# Designing against the active-site face of a thioredoxin-like protein

## The site and the starting design

The target is a thiol-disulfide isomerase/thioredoxin protein from Bacilli, a family known for exchanging disulfide bonds through a pair of cysteines. The binder is a three-helix miniprotein of 63 residues.

Target sequence: MGGITMDAQEQQLTDQEILDAIKTGKKMLFFTAGWCPDCAFIKPVMPEIEAEYDQYDWITVDRDANIKIAQKFGVMGIPSFIALEDGEEIGRFVNGDRKTRQEVEAFVDSIGK

Starting design: QSILERARDIYYYFFMIDDREEVKEAYRLYYEIRKYLKEGDEEKAREYFRKLKELFLEFLASQ

Structure prediction before any mutation:
């Protein structure tokens, strides 16, 4: 039993759990931090976005808890998104600007719905 | 390079450092700079940019 997936209330994964999870399937990494007002702007609608694009397993990467993951992917600003399929990056929306729901949806659509 | 781009680059430097309090402060100053530039208050934006540069120089000196 793989047992790594956590429910929404326990979404803080370790670095190793994230590294293991992204090896297979379709994953969407959501890079964020609790002190980030730009992130707070999109967070209320994230559950709806995640439900809309449920072909992805959405993984929250907290910059402070998972700094090595942010470093590995070269993420220098938040909120940011990186999509992977079977361990291969298939798209990214990475910068320090706040992002609207429409912009995030456009990004995910651009990868191949 | 604009004041906004310069401030962003300093914040991005801190973003990659494993020091939560430094990146939080760098971000706070960067956010204020963005706010005042959007409001057209260049004097306040420059004031916060000086503070961000001071934070950066103090951090480098502490290395």
């Amino acid at each position: 039993m793989g047992g790594i997936t956590m429910d929404a209330q326990e979404q803080q994964l370790t670095d190793q759990e994230i590294l293991d999870a992204i090896k297979t399937g379709k994953k969407m990494l959501f890079f964020t931090a609790g002190w980030c007002p730009d992130c707070a702007f999109i967070k209320p609608v994230m559950p709806e976005i995640e439900a809309e694009y449920d072909q992805y397993d959405w993984i929250t990467v907290d910059r402070d808890a998972n700094i090595k993951i942010a470093q590995k992917f070269g993420v220098m600003g938040i909120p940011s998104f990186i999509a992977l399929e079977d361990g291969e990056e298939i798209g990214r929306f990475v910068n320090g600007d706040r992002k609207t729901r429409q912009e995030v949806e456009a990004f995910v659509d651009s990868i191949g719905k | 390079q604009s004041i906004l781009e310069r401030a962003r680059d300093i914040y991005y430097y801190f973003f990659m450092i494993d020091d939560r309090e430094e990146v939080k402060e760098a971000y706070r100053l960067y956010y204020e700079i963005r706010k005042y530039l959007k409001e057209g208050d260049e004097e306040k934006a420059r004031e916060y940019f000086r503070k961000l540069k001071e934070l950066f120089l103090e951090f480098l000196a502490s290395q």

The site asks a binder to solve two problems at once. Part of it is nonpolar: the target's Trp35 and Pro37 lie on one side, and the loop from Val75 through Met76 and Gly77 to Ile78 on the other. Around these sit charged groups, namely Asp38, Arg63, Asp64 and Arg98, which need partners or at least no conflict. Gly77 and Gly96 have no side chains to grip, so a binder must use their surfaces or their backbone.

The starting design lays two helices and the loop between them over this site. From helix 1, Tyr12, Phe15 and Met16 reach the Met76 region. From helix 2, Val23, Lys24 and Tyr27 cover Trp35, Arg20 pairs with Asp64, and Arg34 pairs with Asp38.

All structures and outcomes here are computed by a prediction model; none has been measured at the bench. Each design is compared with the reference, meaning the best design so far, and replaces it only if predicted to be better.

## The Gly96 edge and the turn near Arg63

The first design carries Tyr30Trp, in helix 2 of the binder. It is predicted to bind better than the starting design and becomes the reference. Tyr30 has no steady contact with the target, whereas Trp30 rests against the target's Gly96. The larger aromatic surface probably helps it reach a residue that offers no side chain of its own.

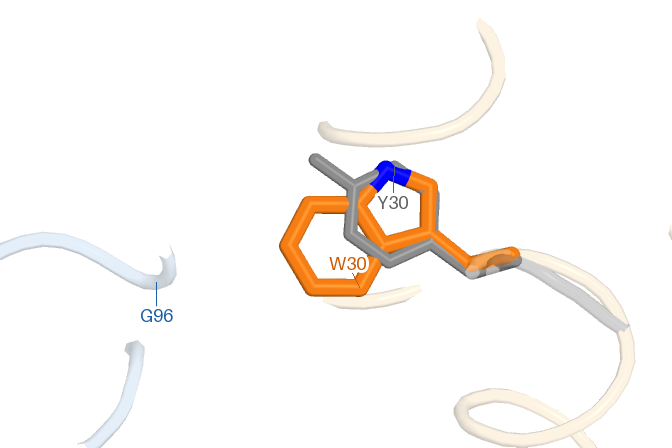
Tyr30Trp beside the target's Gly96, with the old side chain in gray, the new one in orange and the target in blue. Dashes in these pictures mark polar contacts in a single prediction; only those that persist from model to model count as bonds in the text.

Asp19Asn/Lys35Glu changes the loop between helices 1 and 2 and a position further along helix 2. The predicted effect is positive, and this design is the new reference. Asp19 only grazes the target's Arg63; Asn19 forms a hydrogen bond to it through its own backbone. Residue 35 touches nothing on the target before or after. Arg20 also exchanges its salt bridge with Asp64 for a hydrogen bond to that residue's backbone. Removing a negative charge at 19 and adding one at 35 may each matter, but the pair cannot be separated.

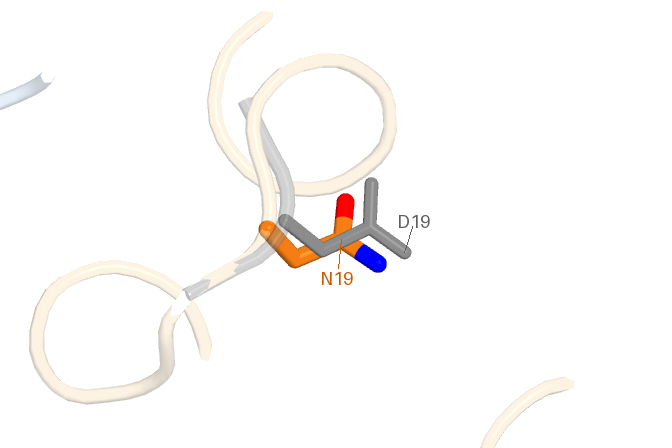
Asp19Asn in the binder's loop, with no target residue close enough to be drawn.

## The Trp35 face and the far helix

Val23Glu places an acid in helix 2, where the binder faces Trp35 and Arg63. This design is predicted to be strongly deleterious, and the reference stands. Val23 makes nonpolar contact with both target residues, while the model cannot settle on a position for Glu23. A charged side chain is likely a poor replacement for a small nonpolar one against Trp35, even with Arg63 nearby.

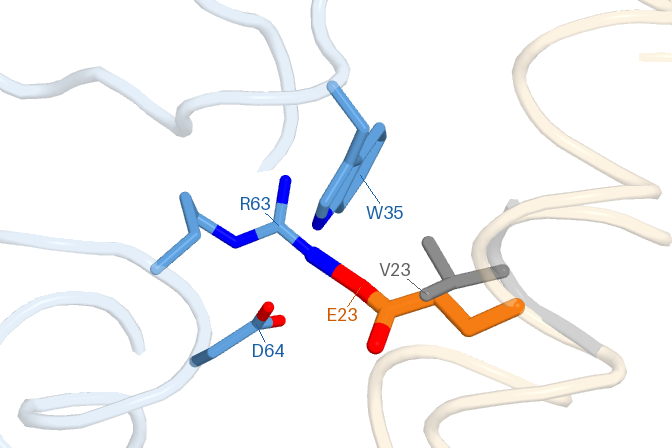
Val23Glu near the target's Trp35, Arg63 and Asp64.

Glu54Lys reverses a charge in helix 3. By the score it is neutral, and the reference is kept. Neither Glu54 nor Lys54 has a steady contact with the target. Tyr12 loses its contact with Gly96 in this model, yet the prediction hardly moves. The simplest inference is that charge at position 54 matters little because the target is out of reach.

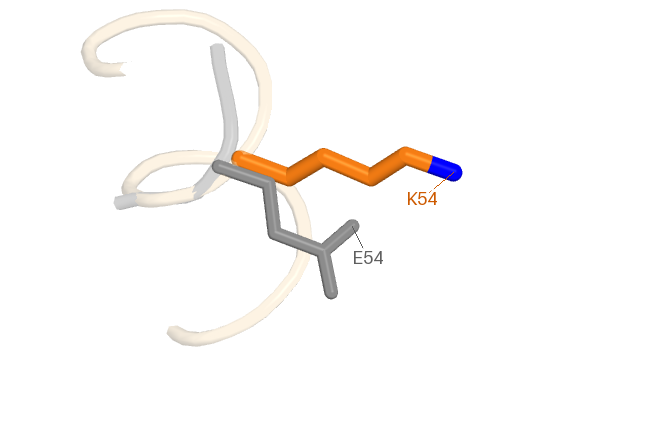
Glu54Lys in helix 3, with no target residue close enough to be drawn.

With Tyr27Val, a helix 2 aromatic becomes a small nonpolar residue. The design is predicted to bind much worse, so the reference does not change. Tyr27 lies against Trp35, Cys36 and Pro37, and its side chain hydrogen-bonds both to Asp38 and to Asp38's backbone. Val27 retains only Trp35. Elsewhere, Tyr11 gains contacts with Gly77 and Ile78, while Tyr12 loses its contacts with Gly77 and Gly96. Lost size and polarity may contribute, though so many shifts at once leave the cause open.

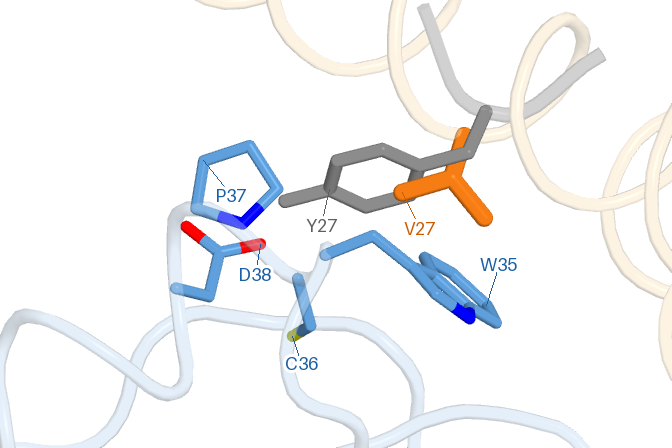
Tyr27Val against the target's Trp35, Cys36, Pro37 and Asp38.

Val23Gln/Trp30His alters two helix 2 positions together. It is far inferior to the reference, which is retained. Val23 had covered Trp35 and Arg63, and Trp30 had rested on Gly96; neither replacement is placed with confidence. Both new side chains are more polar than the old ones, which may suit these nonpolar contacts poorly. How much each substitution contributes is unknown.

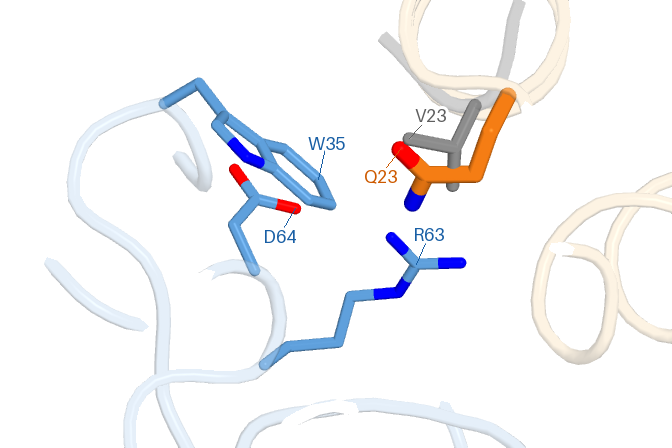
Val23Gln near the target's Trp35, Arg63 and Asp64.

Lys24Gln/Tyr27Ala removes a charge and trims an aromatic on the same helix. The combination is predicted to be harmless, about level with the reference, and is not carried forward. Gln24 still lies on Trp35, as Lys24 did. Ala27 also touches Trp35 but gives up Cys36, Pro37 and both hydrogen bonds at Asp38, and Tyr31 loses a hydrogen bond to Arg98. The contacts do not explain why so little changes. Gln24 may compensate for Ala27, or Tyr27's contacts may count for less than they appear to.

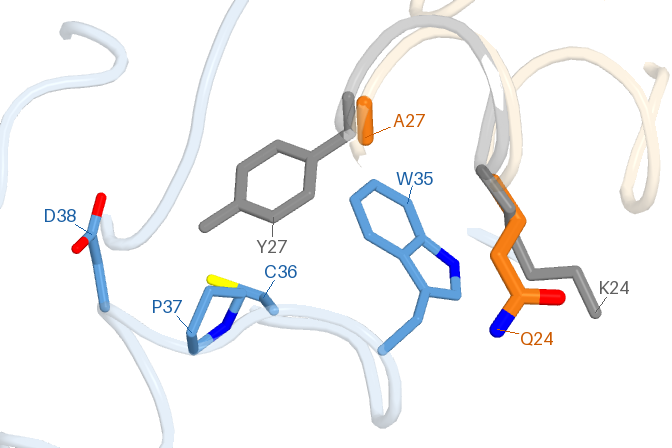
Lys24Gln/Tyr27Ala facing the target's Trp35, Cys36, Pro37 and Asp38.

Tyr12Val/Tyr27Trp changes one aromatic in each of the binder's first two helices. The predicted effect is strongly negative, and the reference holds. Tyr12 had touched Met76, Gly77 and Gly96 and hydrogen-bonded to Gly96's backbone, while Tyr27 had spanned Trp35 to Asp38. Neither new side chain has a reliable position. Both substitutions remove a tyrosine hydroxyl, a plausible loss at two places where it can hydrogen-bond, but the blame cannot be divided.

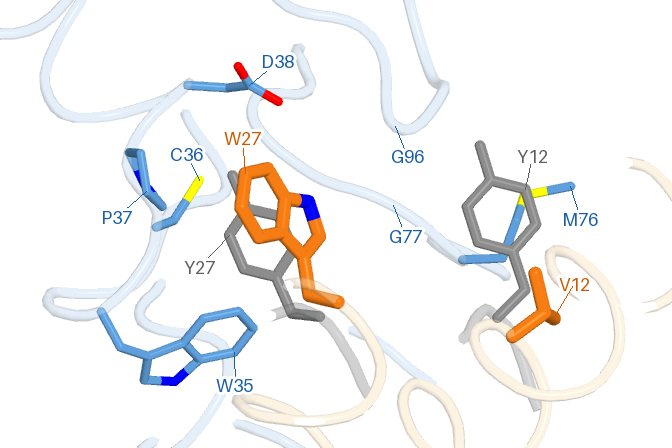
Tyr12Val/Tyr27Trp across the target's Trp35 to Asp38, Met76, Gly77 and Gly96.

## The Arg63 and Asp64 side

Phe15Tyr/Asn19Ile pairs a helix 1 substitution with one in the loop. It is predicted to be much worse than the reference, which remains in place. Tyr15 keeps its backbone hydrogen bond to Arg63 and its contacts with Met76, Gly77 and Ile78, but loses Trp35 and Val75. Ile19 loses the backbone hydrogen bond that Asn19 makes to Arg63, and Phe14 and Ile17 lose theirs too. Asp18 gains a salt bridge with Arg63, without rescuing the prediction. The added hydroxyl at 15 and the nonpolar residue at 19 are both suspects, and neither is isolated.

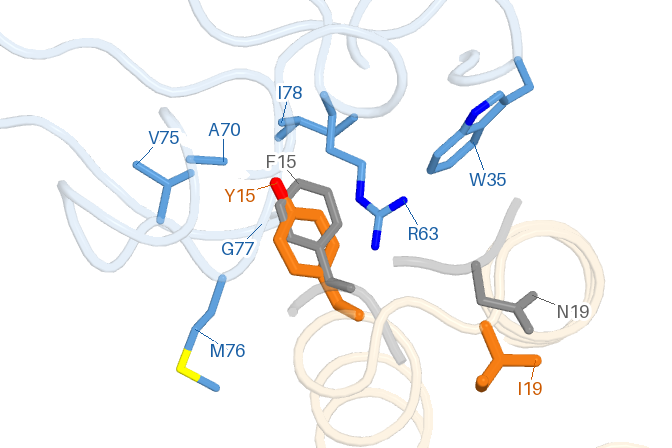
Phe15Tyr/Asn19Ile near the target's Trp35, Arg63, Ala70 and the Val75 to Ile78 loop.

Arg20Thr shortens a side chain at the start of helix 2 and removes its positive charge. This design is predicted to be beneficial and becomes the reference. Arg20 touches Asp64 and hydrogen-bonds to its backbone; Thr20 also touches Asp64 and hydrogen-bonds to it. The improvement comes even though Phe14 and Asn19 lose their backbone hydrogen bonds to Arg63. A small, neutral, polar residue may fit here because it answers Asp64 without adding positive charge near Arg63.

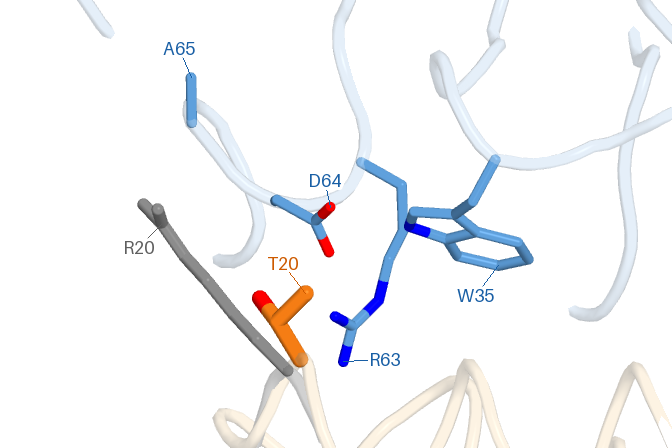
Arg20Thr near the target's Trp35, Arg63, Asp64 and Ala65.

## The Gly96 edge revisited

Trp30Tyr restores the starting residue at position 30 within the current reference. It is predicted to bind worse, and Trp30 stays. The contact between Trp30 and Gly96 disappears, and Tyr30 makes only a glancing contact with the target's Asp97. As with the earlier exchange in the opposite direction, the larger aromatic appears better able to cover this edge.

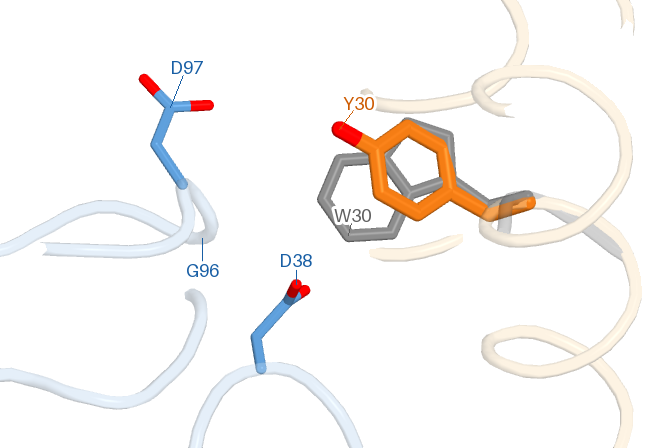
Trp30Tyr near the target's Asp38, Gly96 and Asp97.

Tyr12Met/Trp30Arg replaces two aromatics that both reach Gly96. The design is far inferior by the score, leaving the reference unchanged. Met12 keeps Met76 but loses Gly77, Gly96 and the hydrogen bond to Gly96's backbone. Arg30 hydrogen-bonds to that same backbone and forms a salt bridge with Asp97. These new polar contacts evidently do not offset the rest of the change, perhaps because aromatic surface is lost at both positions. The separate effects remain unknown.

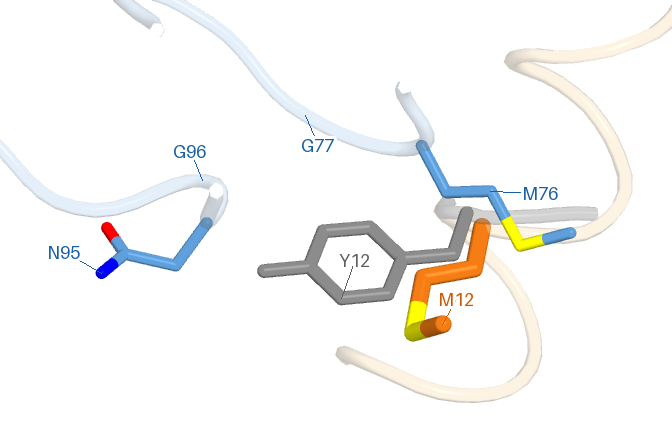
Tyr12Met near the target's Met76, Gly77, Asn95 and Gly96.

## The Val75 to Ile78 loop and the end of helix 1

Phe15Tyr/Ile17Val makes two modest changes where helix 1 runs into the loop. Even so, it is predicted to be highly deleterious, and the reference is kept. Tyr15 has the same contacts as Phe15, from Arg63 through Ile78, and Val17 preserves Ile17's backbone hydrogen bond to Arg63. The contacts therefore offer no explanation. An extra hydroxyl in a largely nonpolar setting is one possible cost, but the smaller side chain at 17 could matter as well.

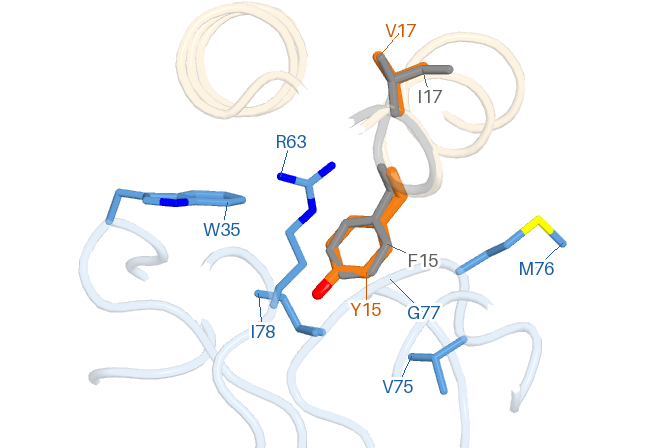
Phe15Tyr/Ile17Val near the target's Trp35, Arg63 and the Val75 to Ile78 loop.

Phe15Tyr/Val23Ile combines the same tyrosine with a slightly larger nonpolar residue in helix 2. The result is again much worse than the reference, which does not move. Tyr15 and Ile23 both keep the contacts of the residues they replace; the only listed loss is Tyr12's contact with Gly77. That seems a small change for so large a drop. The hydroxyl at 15 or the extra bulk at 23 may be at fault.

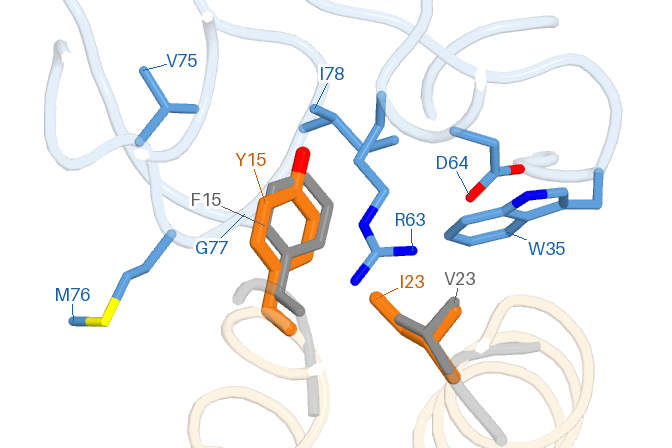
Phe15Tyr/Val23Ile near the target's Trp35, Arg63, Asp64 and the Val75 to Ile78 loop.

Phe15His tests position 15 by itself. It is predicted to be harmful, though less severely than the designs containing Tyr15, and the reference stays. His15 keeps the backbone hydrogen bond to Arg63 and the contacts with Arg63, Met76 and Gly77. It gains a side-chain hydrogen bond to Val75's backbone but no longer lies against Val75 or Ile78. A more polar ring probably suits this nonpolar loop less well than phenylalanine.

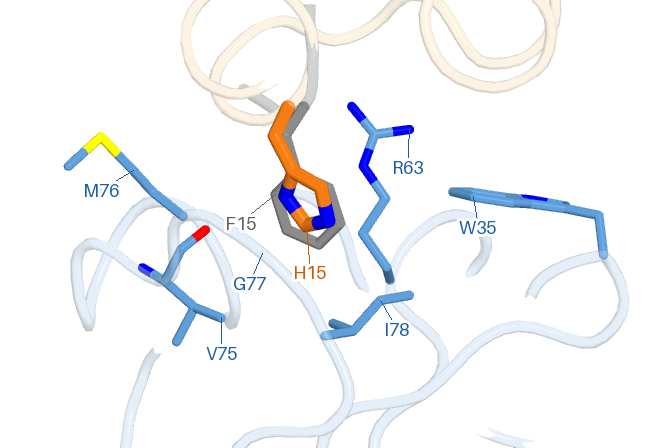
Phe15His near the target's Trp35, Arg63 and the Val75 to Ile78 loop.

Phe14Val trims the neighboring aromatic in helix 1. It is predicted to bind much worse, and the reference is unchanged. Phe14 has only a marginal contact with Arg63, and Val14 has none, so target contacts do not account for the size of the effect. The lost bulk may matter within the binder itself, but that is conjecture.

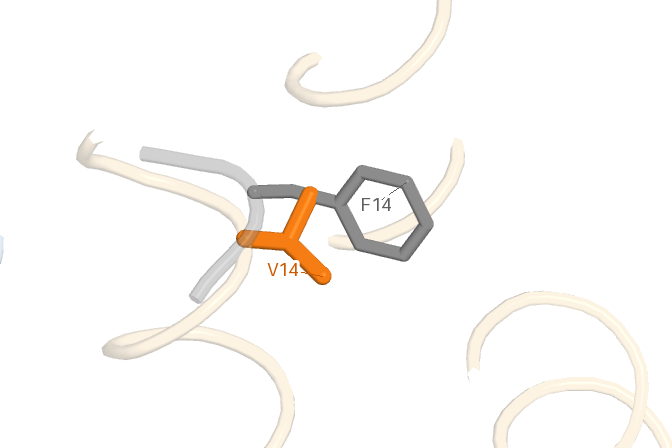
Phe14Val in helix 1, with no target residue close enough to be drawn.

## The resulting design

The best design overall is the one with Tyr30Trp, Asp19Asn, Lys35Glu and Arg20Thr, predicted to be far superior to the starting point.

Final design: QSILERARDIYYYFFMIDNTEEVKEAYRLWYEIREYLKEGDEEKAREYFRKLKELFLEFLASQ

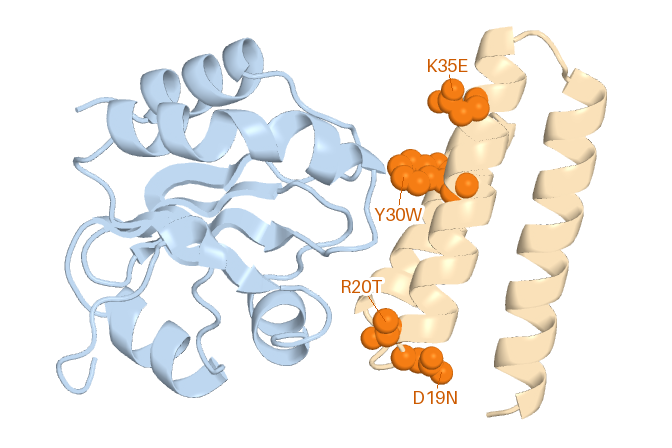
The whole final complex, with the target in pale blue, the binder in pale orange and the side chains that differ from the start as orange spheres.

## What this target wants from a binder

The predictions favor nonpolar and aromatic side chains across the center, with small polar groups at the charged rim. At position 15, facing Val75 to Ile78, they favor phenylalanine: histidine alone is worse, and tyrosine fares badly in every pairing tried, though never tested alone. At 23, against Trp35 and Arg63, they favor valine. Glutamate alone is strongly disfavored; glutamine and isoleucine appear only in poor combinations.

Position 30 wants the broad surface of tryptophan over Gly96, with tyrosine weaker in both direct comparisons. Tyrosine at 12 also serves Gly96 and Met76, and both designs that replace it do poorly, each with a second substitution. Phenylalanine at 14 is worth keeping despite its slight contact with the target.

Position 27 calls for caution. Tyrosine makes rich contacts from Trp35 to Asp38, and valine alone is much worse, yet alanine with Lys24Gln comes out about even. Keeping tyrosine is sensible, but its contacts should not be treated as proven essential.

Near Asp64, threonine at 20 is favored over arginine. Asparagine at 19 and glutamate at 35 are favored as a pair, with their shares unresolved, while position 54 tolerates a charge reversal. The main things to avoid are charge at 23, lost aromatic surface at 30, and the assumption that preserved or added contacts guarantee a better prediction.